Researcher: The target is bacterial ferrous iron transport protein A: MPEPSDATLGQLRGKQVVVRLRTADPDRTWDLNAELASNDHTWLQLRNPRAGQRTFAVRRDMVVDIEPGKSAAGAVAG

The starting minibinder is: SPPERELRRIILRRADRLMRRLARIVKRHEDSPDAERVFQAAVARAIRFARRHDLDLQPVLNRLFDLVN

This is the structural model for those sequences.
């Protein structure tokens, strides 16, 4: 499955996003609402206000898609 | 079906117990130099559990986040 480009991640850095992650079922993904704090070639660093200023990492190769936060799906976490 | 509902309940109880354990670990280390590393490890473990059992990730992580805050 393709992963988001460096250009896409750069435009979304610092913004609320919906991260779509691969599951065990190739026909399904999970949505994860978070702020994209930073990224490198292997990891996305995400922030969720429910955990304060803490960040956590997801593997970049698990990301099917990432997009700006929207109304219901992209609402502020919490 | 009743057996599938029972299995799901068992998995969800295990998820909650895991989140509670992970939160205790995170809070025990919140003032240490390793606090960030401990939190990231807890999240990684929560993600692996959710993937293994095909659970929705957002509710699992929200539970952990609420417990550590």
């Amino acid at each position: 499955m393709p992963e988001p480009s460096d250009a896409t991640l750069g435009q979304l850095r610092g913004k609320q996003v919906v991260v779509r992650l691969r599951t065990a079922d190739p026909d399904r993904t999970w949505d994860l609402n978070a702020e994209l704090a930073s990224n490198d070639h292997t990891w996305l660093q995400l922030r969720n206000p429910r955990a304060g200023q803490r960040t956590f990492a997801v593997r970049r190769d698990m990301v099917v898609d990432i997009e700006p936060g929207k109304s219901a799906a992209g609402a502020v976490a919490g | 079906s009743p057996p599938e509902r029972e299995l799901r309940r068992i998995i969800l109880r295990r998820a909650d117990r895991l989140m509670r354990r992970l939160a205790r670990i995170v809070k025990r280390h919140e003032d240490s130099p390793d606090a960030e590393r401990v939190f990231q490890a807890a999240v990684a473990r929560a993600i692996r559990f959710a993937r293994r059992h095909d659970l929705d990730l957002q509710p699992v992580l929200n539970r952990l986040f609420d417990l550590v805050n």

Modeller: All structures and binding effects here are computed predictions, not measurements.

Researcher: What does I47D do? The binder's I47, in helix 2, grazes target V58.

Modeller: Predicted affinity decreases sharply, and no reliable binding arrangement emerges. A charged carboxylate is probably costly beside that nonpolar side chain.

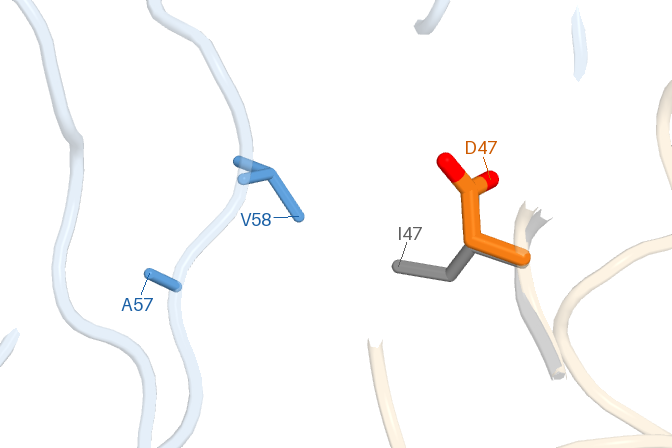
I47D laid onto the earlier design's pose near target A57 and V58, with the old side chain gray, the new one orange and target residues blue. These views use one predicted model apiece and draw its polar contacts as dashes; the description keeps to bonds found in a majority of the models.

Researcher: And F65Q? This helix 3 phenylalanine rests against target N48, R50, A51 and F56.

Modeller: It is predicted to be strongly deleterious, leaving the complex uncertain. Glutamine likely cannot replace the broad nonpolar face of the ring.

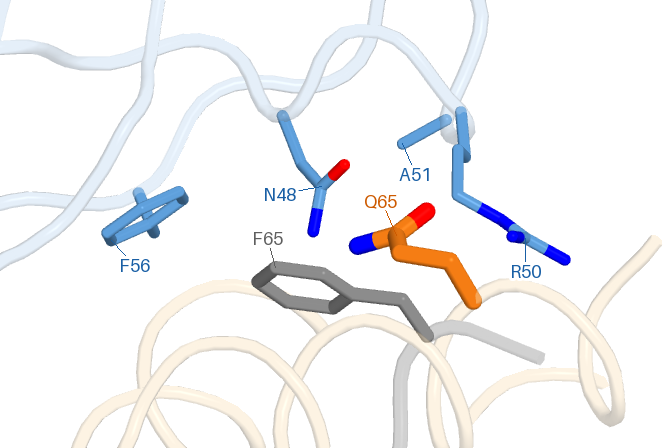
F65Q with target N48, R50, A51 and F56.

Researcher: Next door, the binder's D66 forms a salt bridge with target R50. What about D66R?

Modeller: It is predicted to diminish binding greatly, with no dependable placement. Reversing the charge presumably turns attraction into repulsion.

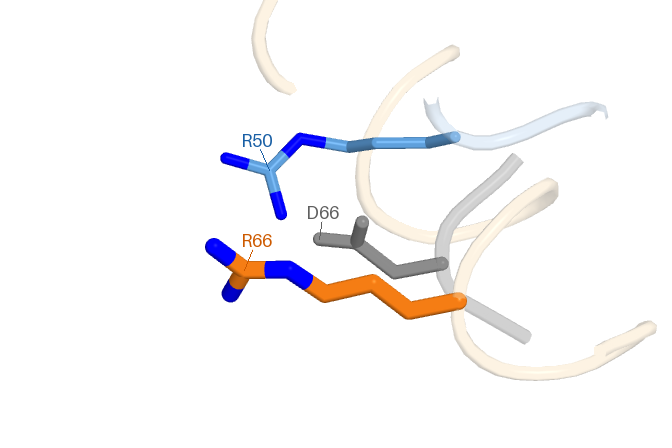
D66R with target R50.

Researcher: Consider E4R, A35G and R51W together. Binder E4 and A35 have no lasting target contact, while R51, in helix 2, lies against target W30.

Modeller: Predicted affinity increases, making this variant the current lead. W51 covers target R22, T23 and A24 as well as W30, while R4 and G35 make no regular contact. Binder Q40 gains hydrogen bonds to the target backbone at T55 and A57, binder A50 meets W30, and binder F39 loses target T55. The broad indole ring plausibly helps, though none of these changes is isolated.

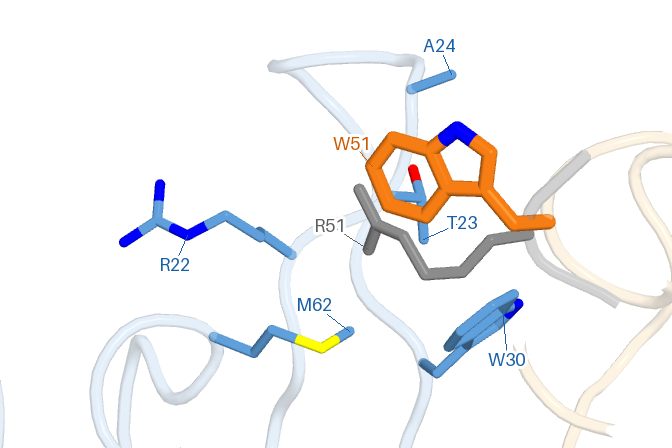
R51W with target R22, T23, A24 and W30.

Researcher: What about F39Y, I47L and D66N? In the current lead, F39 in helix 2 contacts target R54 and F56, I47 brushes target W30 and M62, and D66 pairs with R50.

Modeller: The combination is predicted to be highly deleterious, and its position on the target is unresolved. Asparagine cannot keep the salt bridge, but the added hydroxyl or reshaped aliphatic side chain could also matter.

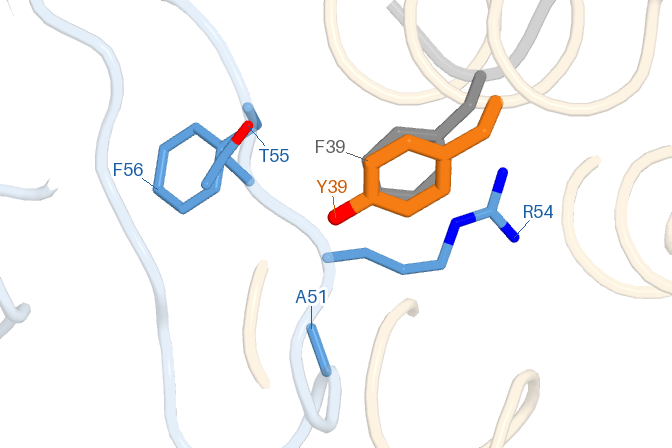
F39Y with target A51, R54, T55 and F56.

Researcher: Take V43P, I47E and F65W. Binder V43, in helix 2, touches target F56, I47 skims W30 and M62, and F65 sits among target N48, R50, A51 and F56.

Modeller: Predicted affinity falls steeply, without a trustworthy complex. Proline may disrupt the helix, glutamate brings charge to a nonpolar patch, and tryptophan may be too bulky.

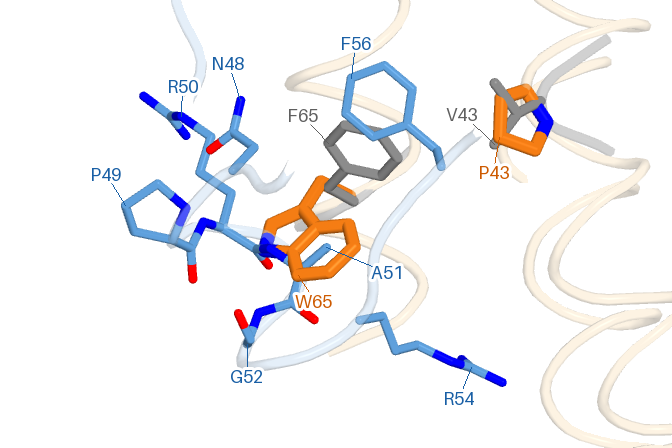
F65W and V43P laid onto the earlier design's pose near target N48, R50, A51 and F56.

Researcher: How do L61W, F65Y and N69R fare? Binder L61, in helix 3, contacts target L32 and F56, F65 also meets F56, and the terminal N69 touches target R50.

Modeller: They are predicted to diminish binding severely, and the binder finds no convincing seat. Larger rings may crowd the area around F56, and the new arginine may repel R50.

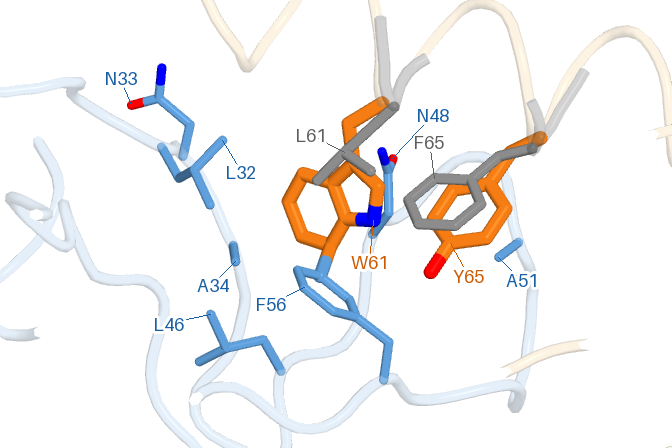
L61W and F65Y with target L32, N48, A51 and F56.

Researcher: Now D34A, W51R and N62D. Binder D34 has no persistent contact, and W51 covers target R22, T23, A24 and W30. N62, in helix 3, hydrogen-bonds to target N48 and touches R50.

Modeller: Predicted affinity decreases. D62 keeps those contacts and adds a salt bridge to R50, while A34 stays unengaged. R51 hydrogen-bonds to the target's R22 backbone and touches W30 and M62, but gives up T23 and A24, and binder A50 loses W30. Losing the tryptophan's coverage may outweigh the new polar interactions.

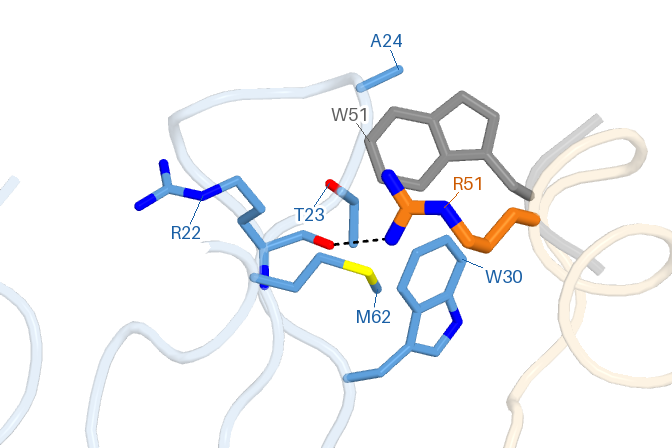
W51R with target R22, T23, A24, W30 and M62.

Researcher: And A50Y, L57M and L61I? Binder A50 in helix 2 and L57 in helix 3 both touch target W30, while L61 meets L32 and F56.

Modeller: A large decrease in affinity is predicted, with no clear binding mode. Tyrosine may not fit where alanine does, and the leucine replacements reshape the nonpolar surface, so hydrophobicity alone seems insufficient.

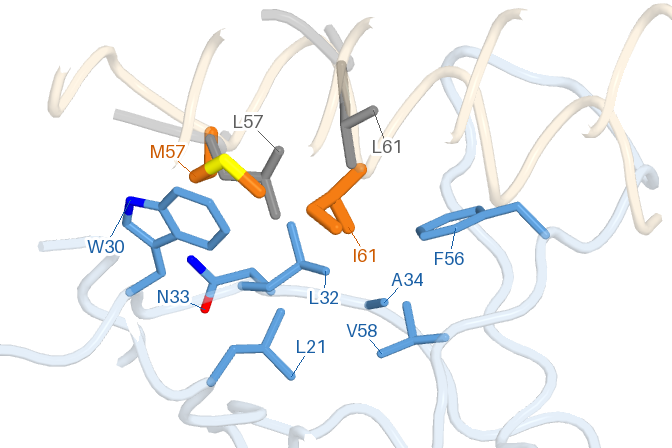
L61I and L57M laid onto the earlier design's pose near target W30, L32 and F56.

Researcher: What does N69Q do alone? The binder's last residue leans on target R50.

Modeller: It is predicted to be neutral, so the current lead stays. Q69 only brushes R50, suggesting that this contact contributes little.

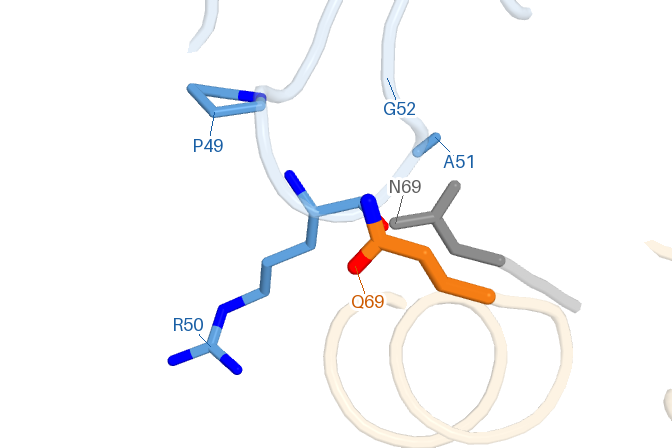
N69Q with target R50 and A51.

Researcher: Consider L57S, V68A and N69S. Binder L57 contacts target W30, V68 at the end of helix 3 grazes target R54, and N69 touches R50.

Modeller: These are predicted to be very deleterious, leaving no credible docked structure. My suspect is L57S, since a small polar serine would cover W30 poorly, but the changes come together.

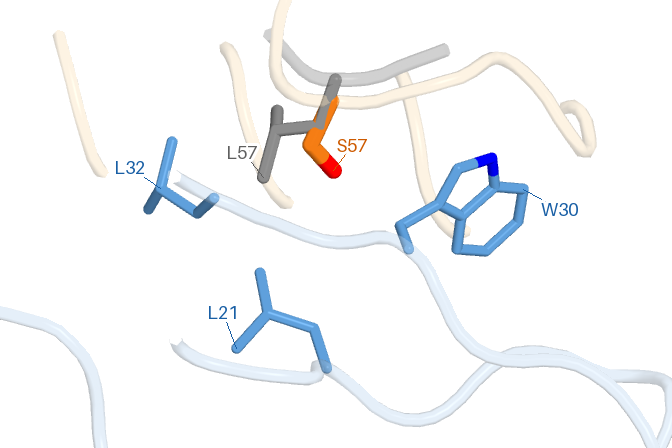
L57S with target L21, W30 and L32.

Researcher: What about V26E, F39Y and L55M? Binder V26, in helix 1, skims target R54, and F39 contacts R54 and F56. L55, in a loop, makes a backbone hydrogen bond to W30.

Modeller: They are predicted to diminish binding. E26 gains a salt bridge with R54 and M55 keeps the backbone bond, but Y39 retains only R54, and binder N69 loses target R50. The new charge pair may not repay the lost aromatic contact with F56.

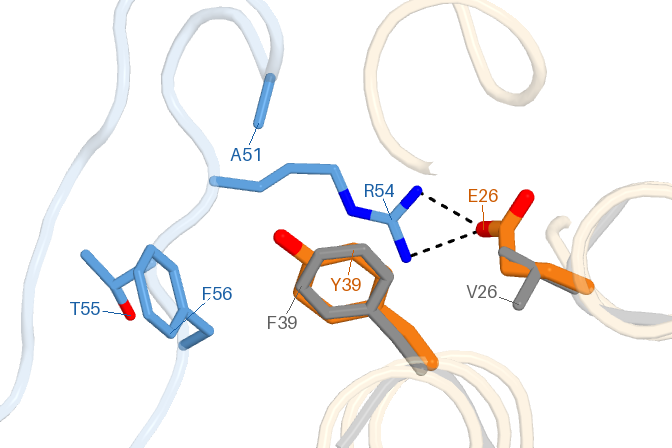
F39Y and V26E with target R54 and F56.

Researcher: And V68A by itself, shortening the binder valine that just reaches target R54?

Modeller: It is predicted to boost binding, and this variant becomes the current lead. A68 has no consistent target contact, so the contacts don't explain the gain. Alanine's preference for helices might contribute.

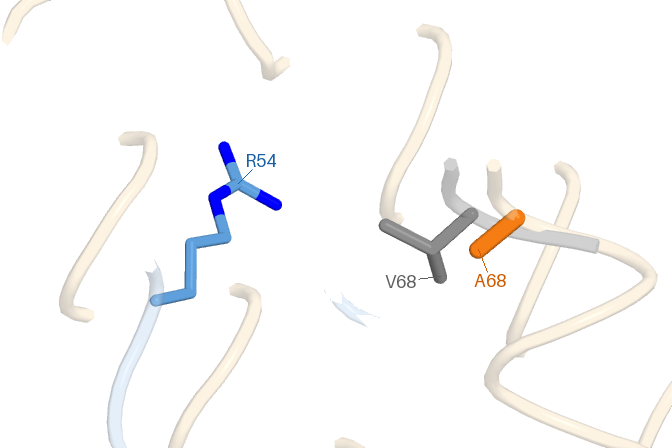
V68A with target R54.

Researcher: Next are F39R, Q40H and F65S. Binder F39 now touches target A51, R54 and F56. Q40 contacts F56 and hydrogen-bonds to the target's T55 and A57 backbone, while F65 meets target N48, R50, A51 and F56.

Modeller: Predicted affinity decreases dramatically, and the interface cannot be reliably modelled. Removing both phenylalanines likely uncovers F56, and histidine may not reproduce glutamine's hydrogen bonds.

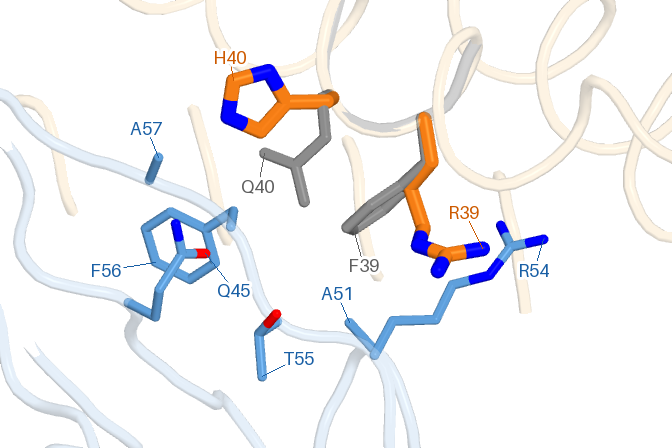
Q40H and F39R laid onto the earlier design's pose near target R54, T55, F56 and A57.

Researcher: How about G35A, F39H and F65Q? Binder G35, in helix 2, lightly touches target R54, and both phenylalanines contact target A51 and F56.

Modeller: This variant is predicted to be strongly deleterious, with no settled orientation. F65Q alone causes a large predicted loss in the starting design, so it could be enough here.

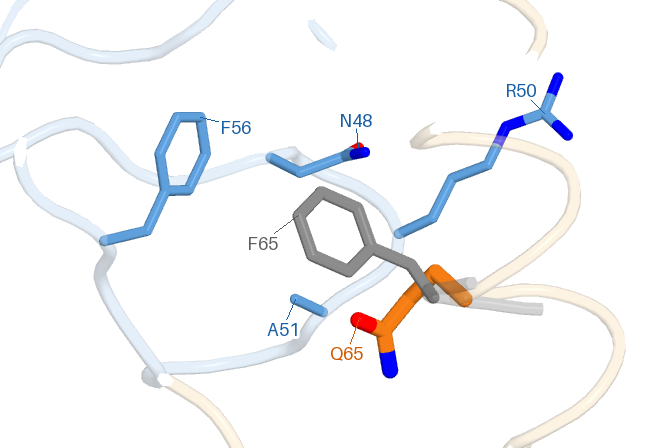
F65Q with target N48, R50, A51 and F56.

Researcher: What of A44D, R48A and N62D? Binder A44 and R48, in helix 2, have no stable target contacts. N62 hydrogen-bonds to target N48 and touches R50.

Modeller: The set is predicted to be beneficial and becomes the current lead. D62 keeps both contacts and adds the R50 salt bridge, while D44 and A48 remain unengaged. Binder I47 settles against W30, and Q40 against target A57. Q40 loses its T55 hydrogen bond, and binder Q58 loses target L32. The salt bridge plausibly helps, but N62D is never isolated and also appears alongside W51R, where predicted affinity decreases.

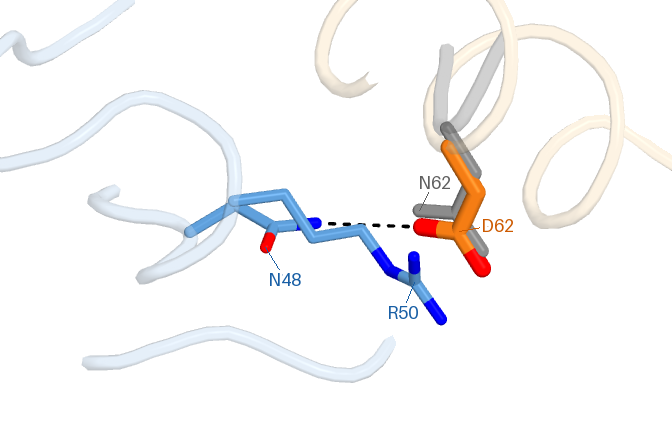
N62D with target N48 and R50.

Researcher: And V26Q, D56W and D62E? Binder V26 grazes target R54, loop residue D56 brushes W30, and D62 engages target N48 and R50.

Modeller: Predicted affinity drops substantially, and the bound arrangement is in doubt. Glutamate's extra length may misplace the charge, or tryptophan may disturb the loop.

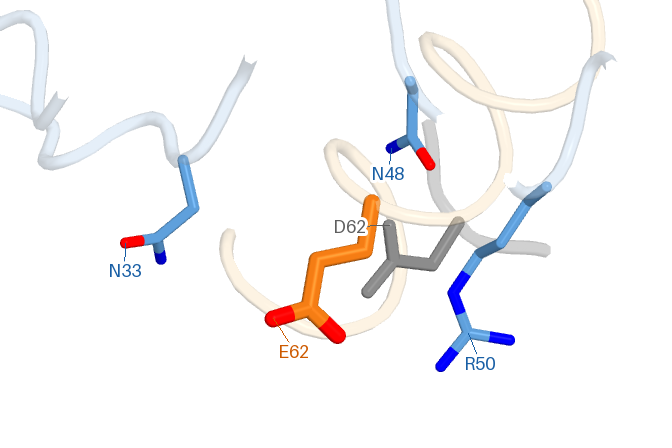
D62E laid onto the earlier design's pose near target N33, N48 and R50.

Researcher: Which design is best overall?

Modeller: The one carrying E4R, A35G, A44D, R48A, R51W, N62D and V68A. Its predicted binding is far stronger than the starting design's, and its interface is modelled with confidence: SPPRRELRRIILRRADRLMRRLARIVKRHEDSPDGERVFQAAVDRAIAFAWRHDLDLQPVLDRLFDLAN

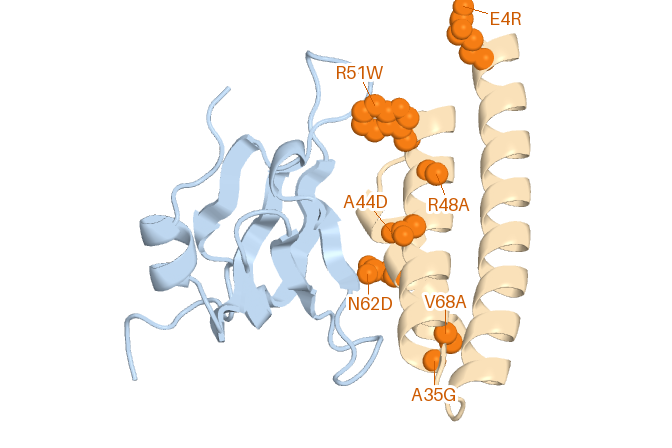
The whole final complex, with the target pale blue, the binder pale orange and side chains that differ from the start as orange spheres.

Researcher: What does this target want from a binder?

Modeller: The predictions favor closely fitted nonpolar side chains over the target's W30, L32 and F56. Binder I47, a small A50, an aromatic W51 and L57 surround W30, while V43, L61 and F65 cover F56. Binder F39 lies against target A51 and R54.

Around these, they favor acids facing the target's arginines: binder D62 and D66 at R50, and D54 at R28. Hydrogen bonds run from binder Q40 to the target's A57 backbone, from Q58 to target N33, and from the L55 backbone to W30, though these are not tested singly. At the binder's end, alanine is preferred to valine at 68, and either amide suits 69.

The clearest things to avoid are aspartate at binder position 47, glutamine at 65 and arginine at 66. Combinations that replace F39, L57 or L61 also diminish predicted binding, so even conservative changes there deserve caution.